Design review of a nanobody against a DUF6471 domain-containing protein

The starting design was a 123-residue nanobody that sat across a mostly helical face of its target, a DUF6471 domain-containing protein from Betaproteobacteria. All structures and binding outcomes here were computed, and none came from an assay.

Target sequence: MNRSPSKSVLLPQSYEAWELTAKELIETEMMRRNIRYKELSRMLEKVGIEESPGQINRKVNRKRFSAAFLLACLVAMGAKTISLE

Starting design: EVQLLESGGGEVQPGGSLRLSCAASGFDFSYHSMSWYRQAPGKQREWVSTILVLGIKQYAESVKGRFTISRDNAKNTLYLQMSSLRAEDTAVYYCAKKVGSDLGSGGPGEVYWGQGTLVTVKP

Here is the predicted structure of the unmutated complex.
Amino acid sequence: MNRSPSKSVLLPQSYEAWELTAKELIETEMMRRNIRYKELSRMLEKVGIEESPGQINRKVNRKRFSAAFLLACLVAMGAKTISLE
Amino acid sequence: EVQLLESGGGEVQPGGSLRLSCAASGFDFSYHSMSWYRQAPGKQREWVSTILVLGIKQYAESVKGRFTISRDNAKNTLYLQMSSLRAEDTAVYYCAKKVGSDLGSGGPGEVYWGQGTLVTVKP
Repeated sequence: MNRSPSKSVLLPQSYEAWELTAKELIETEMMRRNIRYKELSRMLEKVGIEESPGQINRKVNRKRFSAAFLLACLVAMGAKTISLE
Repeated sequence: EVQLLESGGGEVQPGGSLRLSCAASGFDFSYHSMSWYRQAPGKQREWVSTILVLGIKQYAESVKGRFTISRDNAKNTLYLQMSSLRAEDTAVYYCAKKVGSDLGSGGPGEVYWGQGTLVTVKP
């Protein structure tokens, strides 16, 4: 049985941890594909979504974007699956 | 100050296994996703694997099924278990931590890198 340090251990089931994970799904897909916000903005435009690079950056970093925005970003970048293992 | 210290590299036969470690300090390790990258001679550094804050694991297609990323938050340590190693896996492997977003960067923030650990898979 492990004793958990109280403040330095992430609470993985907190809602904030899920918000961070949603942000990370976009960011890691961008990093693995070497996509910057300017390129992502152009990719979103192709699927009918107008978002400036600055708007995308702000939404991603607030971590409180819609599920639709998340899906659109991932599909626009060419993601076919998401691993939630 | 952020420090990332990779270890566990070495020479191995094709089909062999190695376990890489990355000792992390200078930040709250459990609150950050962590990644492995590698750079083979003459090539650009490429992404290998990421473990997200909640433990979701992502892998490059070239290593999926052969490499397993893991972390031990109590020890502030990131791991990469490599198996079924091939000659094309020969590279310097880097532990990486994402820096916070920067509006001026045009993308996700800069990455802190360790010094790297060399993995050589003999021909």

Numbering is sequential along each chain, without an antibody scheme. In CDR2, binder L52, V53, L54 and I56 covered target A17, W18, L20, E24, L25 and L84. In CDR3, binder K98 formed a salt bridge with target E27, and binder P108 lay against target E27, M30 and M31. Each mutant was made from the best design so far, called the baseline.

The first mutant, D28T/S101D, changed a CDR1 residue with no steady contact and a CDR3 serine hydrogen-bonded to target N61. Predicted affinity was about maintained, and the baseline stayed. Neither new residue held a steady contact, suggesting that the hydrogen bond mattered little.

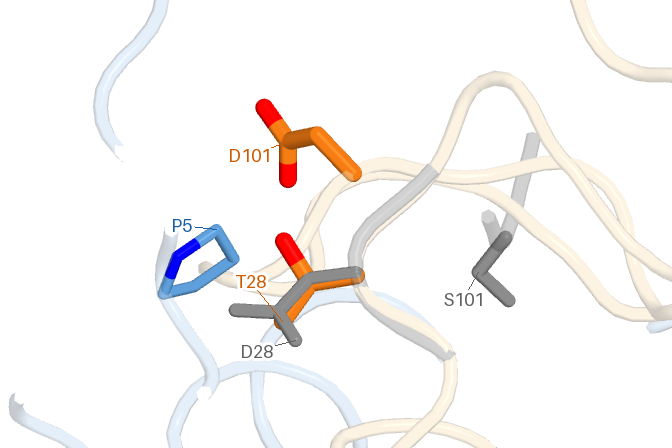
S101D and D28T with target P5, the old binder overlaid on the new pose, showing old side chains in gray, new in orange and target residues in blue. Only one of the repeated predictions is pictured each time, with dashes for its possible hydrogen bonds; the description keeps to bonds found in a majority of the models.

L52K/K57Y/P108Y replaced the leucine on target E24 and L25, a lysine whose backbone bonded to target S83, and the proline on target E27, M30 and M31. Its modelled binding was judged far worse. No reliable pose emerged, so contacts could not explain the loss.

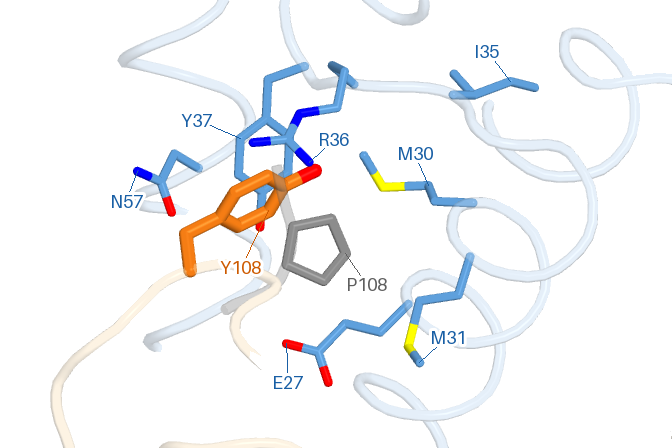
P108Y overlaid on the earlier pose, with target E27, M30, M31 and Y37.

L54S/G106P altered the leucine on target P12, A17 and W18 and a CDR3 glycine bonded backbone to backbone with target Y37. Introduced into the baseline, it produced a large loss in predicted binding. The binder could not be placed confidently; lost hydrophobic surface or a constrained loop may have contributed.

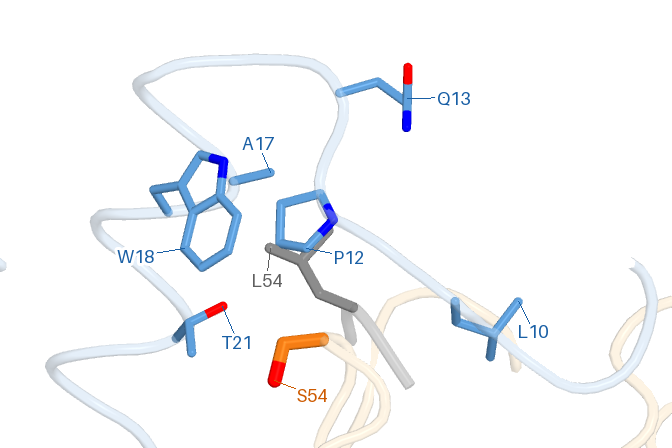
L54S with target P12, A17 and W18.

S33L/L103P/G107N changed a CDR1 serine grazing target E24, a CDR3 leucine on target N57, and a glycine skimming target M30, R36 and Y37. It pushed predicted binding sharply upward and became the baseline. Binder L33 packed against target E24 and M31, and binder N107 against target R36, while the proline made no steady contact. Hydrogen bonds to target N61 and Y37 disappeared. Leucine plausibly filled space that serine had left against the helix, although no edit was isolated.

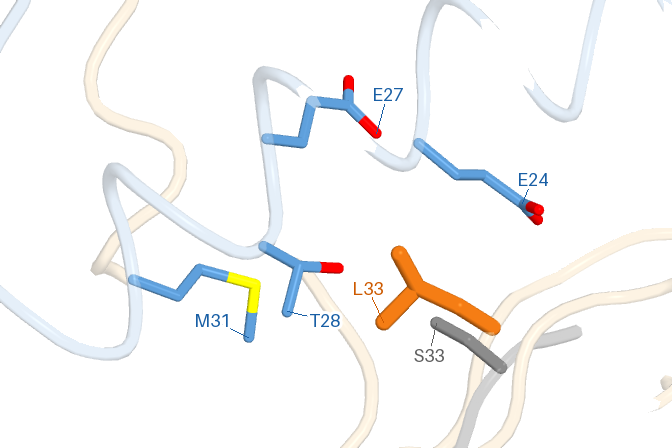
S33L with target E24, E27, T28 and M31.

S101D/N107G changed a serine now only brushing target N57 and N61 and reverted the asparagine on target R36. The prediction flagged an affinity gain, and both edits were carried forward. Binder D101 formed a salt bridge with target K23 and touched target N61, though it lay near the like-charged target E27. Binder G106 regained its backbone bond to target Y37. Either change could have helped. Aspartate had made no such bridge in the first mutant, so its value probably depended on the surrounding loop.

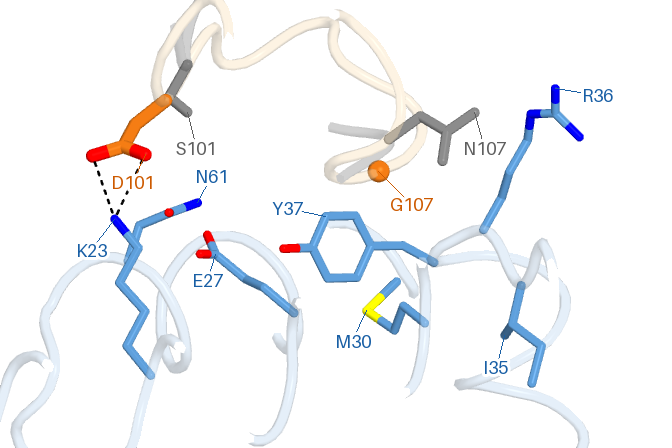
S101D and N107G with target K23, E27, R36, Y37 and N61.

V53I/Y59S edited a CDR2 valine on target L11, L20 and E24 and a tyrosine whose backbone bonded to target R32. Predicted affinity decreased relative to the baseline. Both positions kept their backbone bonds, and isoleucine added target A17, but framework W47 lost target T28 and M31, and binder Q58 lost its bond to target R32. Those neighboring losses may have outweighed the added packing.

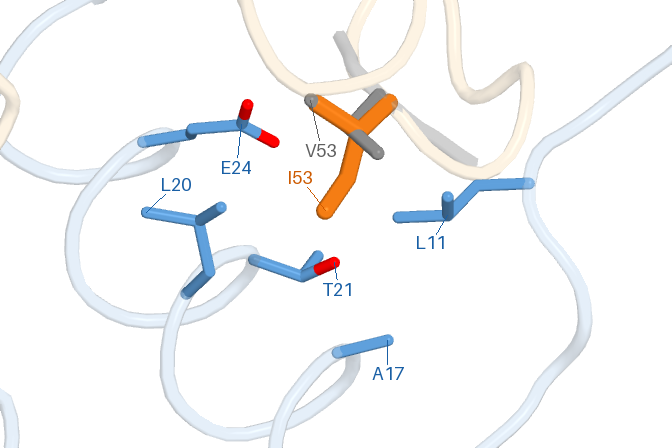
V53I with target L11, A17, L20 and E24.

Y59F/K98G/D102P changed that same tyrosine, the lysine bridging to target E27, and a CDR3 aspartate grazing target N57. Its computed binding was judged far worse. The pose shifted, and none of the new residues held a steady contact. Losing the lysine's charge pairing and its packing against target M31 was a likely contributor.

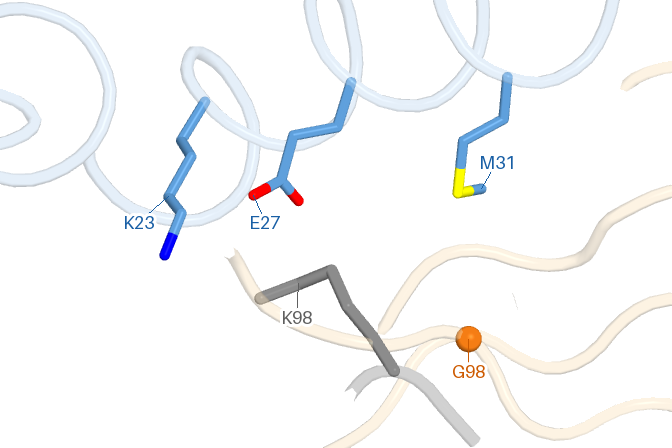
K98G with target K23, E27 and M31.

L54S/G107N replaced the leucine on target A17 and W18 and the glycine lightly touching target M30 and Y37. It produced a large loss in predicted binding. Serine touched target P12 instead, while asparagine met target R36 and bonded to the backbone of target Y37. Since G107N had appeared in an improved mutant, suspicion fell more on serine, a poor cover for a hydrophobic patch.

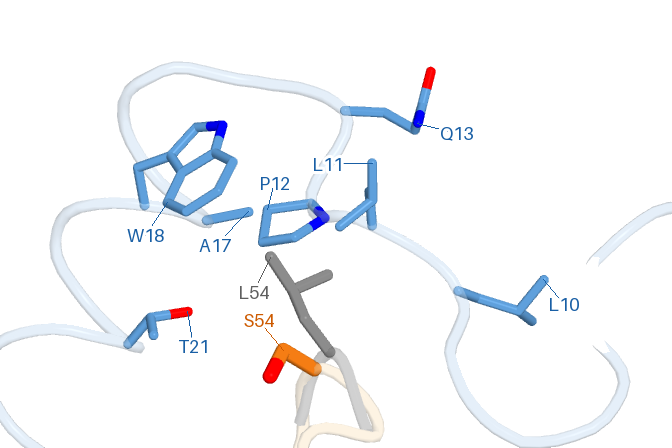
L54S with target P12, A17, W18 and T21.

D101S/G106P changed the aspartate paired with target K23 and the glycine bonded to target Y37. It pushed modelled binding downward. Serine hydrogen-bonded to target E27 and N61, and proline kept the backbone bond while adding target R36. These contacts apparently did not repay the lost salt bridge and reduced packing around target T28.

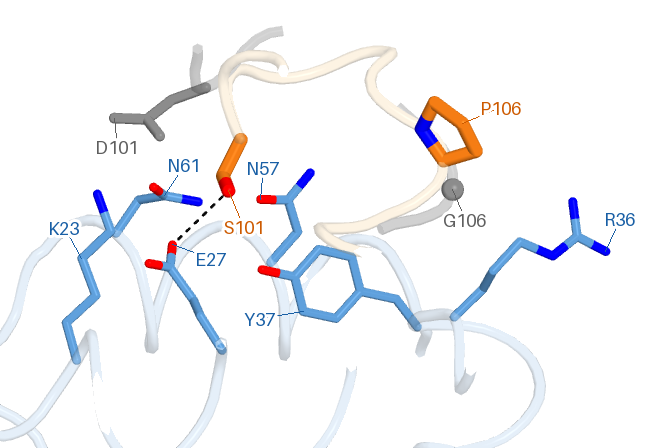
D101S and G106P with target K23, E27, R36, Y37 and N61.

Y31H/K57N/K98T edited a CDR1 tyrosine grazing target L20, a CDR2 lysine grazing target S83 and E85, and the lysine on target E27 and M31. The prediction flagged a large affinity loss. Asparagine remained peripheral, histidine and threonine made no steady contact, and binder D101 lost its bridge to target K23. This suggested that binder K98 supported a wider network of charges.

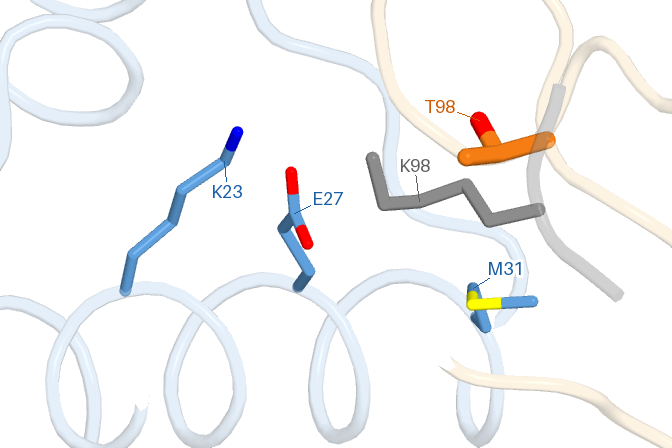
K98T with target K23, E27 and M31.

L54S/G106P/P108L changed the leucine on target A17 and W18, the glycine bonded to target Y37, and the proline on target E27, M30 and M31. Predicted affinity decreased steeply against the baseline. The binder moved, serine touched only target P12, and neither new CDR3 residue held a steady contact. Disturbing two loops at once probably removed too much support.

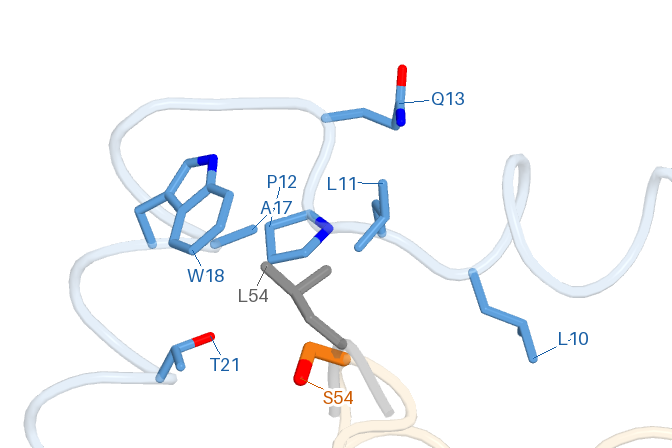
L54S with target P12, A17 and W18.

L33R/I56Y/K57H replaced the leucine on target E24 and M31, the isoleucine on target L84, and the lysine near target S83 and E85. Its modelled binding was judged far worse, with no dependable pose to inspect. Arginine may have fitted the leucine's space badly despite nearby target glutamates, but that remained conjecture.

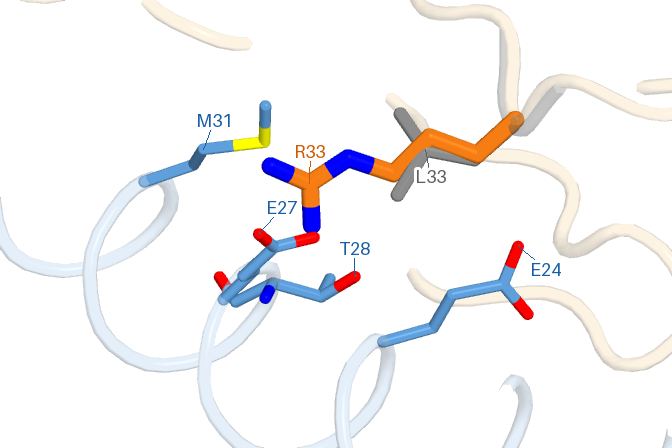
L33R overlaid on the earlier pose, with target E24, E27, T28 and M31.

S30T/L33I edited a CDR1 serine brushing target L11 and the leucine on target E24 and M31. Introduced into the baseline, it produced a large loss in computed binding. Threonine made no steady contact. Isoleucine kept the leucine's partners and added target T28, but binder W47 and Q58 lost their packing there. Branching closer to the backbone may have displaced those neighbors, although the contacts did not fully explain so large a loss.

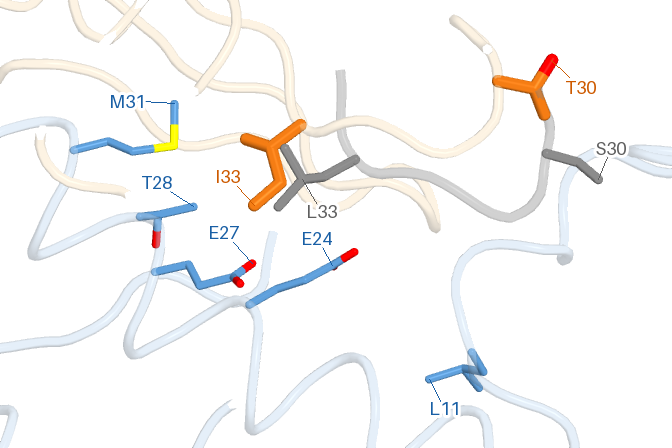
L33I and S30T with target L11, E24, T28 and M31.

Y31D/K98P changed the tyrosine skimming target L20 and the lysine paired with target E27. It pushed predicted binding downward. Aspartate found no steady partner, the salt bridge to target E27 vanished, and hydrogen bonds to target R32 were lost. Proline still touched target M31, which may explain why this mutant suffered less than those with glycine or threonine there.

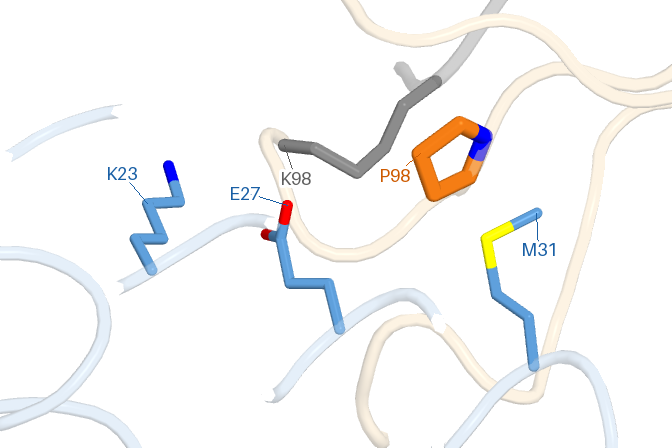
K98P with target K23, E27 and M31.

I56F/G107V replaced the isoleucine on target L84 and the glycine near target M30 and Y37. The prediction flagged an affinity loss. Phenylalanine spread across target W18, T21, L84 and E85, but valine only grazed target R36, and binder G106 lost its bond to target Y37. Disturbing the CDR3 backbone may have cost more than the ring gained.

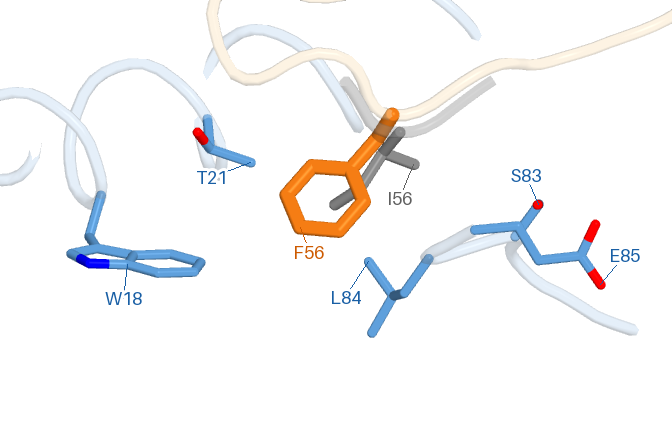
I56F with target W18, T21, L84 and E85.

S35Q/L52R/P108A altered a CDR1 serine brushing target M31, the leucine on target E24 and L25, and the proline on target E27, M30 and M31. Predicted affinity fell far below the baseline's, and no trustworthy pose emerged. As with lysine earlier, a long charged side chain at binder position 52 may have been unsuitable, but both mutants also removed binder P108.

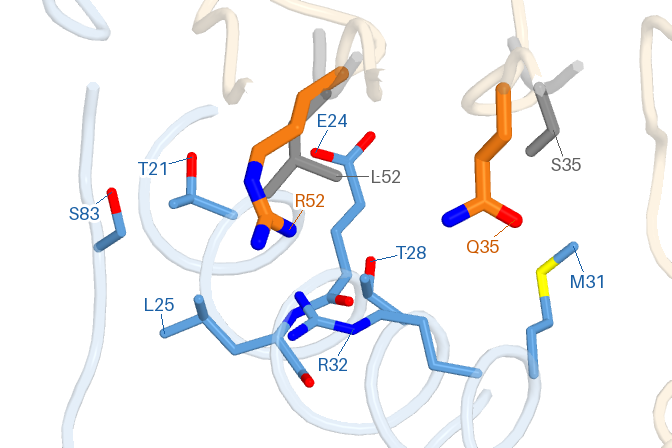
L52R and S35Q overlaid on the earlier pose, with target E24, L25, T28 and M31.

L54F/Y59W enlarged the leucine on target A17 and W18 and the tyrosine bonded to target R32. Its computed binding was judged worse. Phenylalanine touched target P12 and A17 but missed W18, while tryptophan exchanged the backbone bond for packing against target S83. Shape, as well as hydrophobicity, seemed to matter at binder position 54.

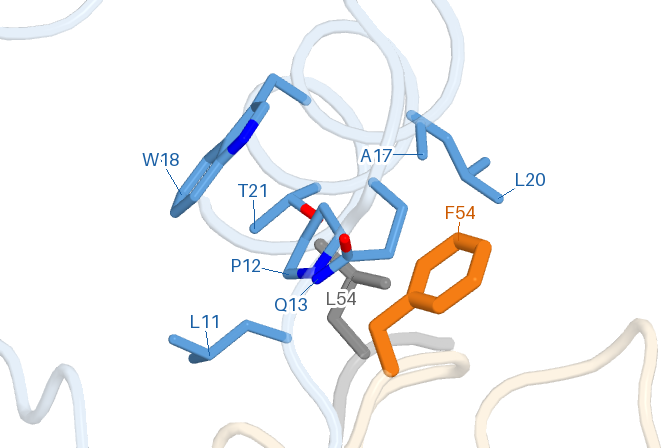
L54F with target P12, A17 and W18.

T50W/D101H/G107V changed a CDR2 threonine on target T28, the aspartate paired with target K23, and the glycine near target M30 and Y37. It produced a large loss in predicted binding. Tryptophan covered target T28, M31 and R32, apparently crowding binder W47 off the first two. Histidine bonded to target E27 and Y37 but gave up the salt bridge, and valine made no steady contact.

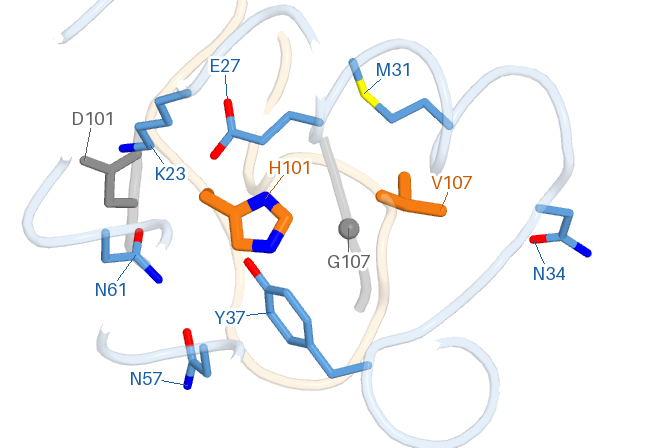
D101H and G107V with target K23, E27, Y37 and N61, the old binder overlaid on the new pose.

The best design overall was the fifth mutant, which differed from the start by S33L/S101D/L103P. Its predicted binding was far better than the starting design's, and its interface was modelled with moderate confidence.

Final design: EVQLLESGGGEVQPGGSLRLSCAASGFDFSYHLMSWYRQAPGKQREWVSTILVLGIKQYAESVKGRFTISRDNAKNTLYLQMSSLRAEDTAVYYCAKKVGDDPGSGGPGEVYWGQGTLVTVKP

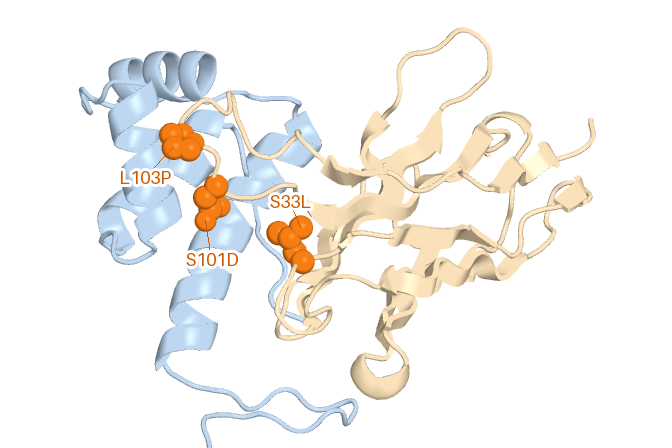
The whole final complex, with the target in pale blue, the binder in pale orange and side chains that differ from the start as orange spheres.

The predictions favored closely fitted aliphatic side chains against this target's helices: binder L33 on target E24 and M31, binder L52, V53 and L54 across target A17, W18, L20, E24 and L25, and binder I56 on target L84. Around target T28 and R32, they favored a small residue at binder position 50 that left room for binder W47, Q58 and Y59. In CDR3, they favored lysine at 98 facing target E27, aspartate at 101 facing target K23, glycines at 106 and 107 beside target Y37, and proline at 108 on target M30 and M31. They disfavored mutants with serine at binder position 54, positive charges at 33 or 52, any tested replacement of K98, or new contacts gained at the expense of binder W47. Because every mutant combined edits, these preferences for single positions remained inferences.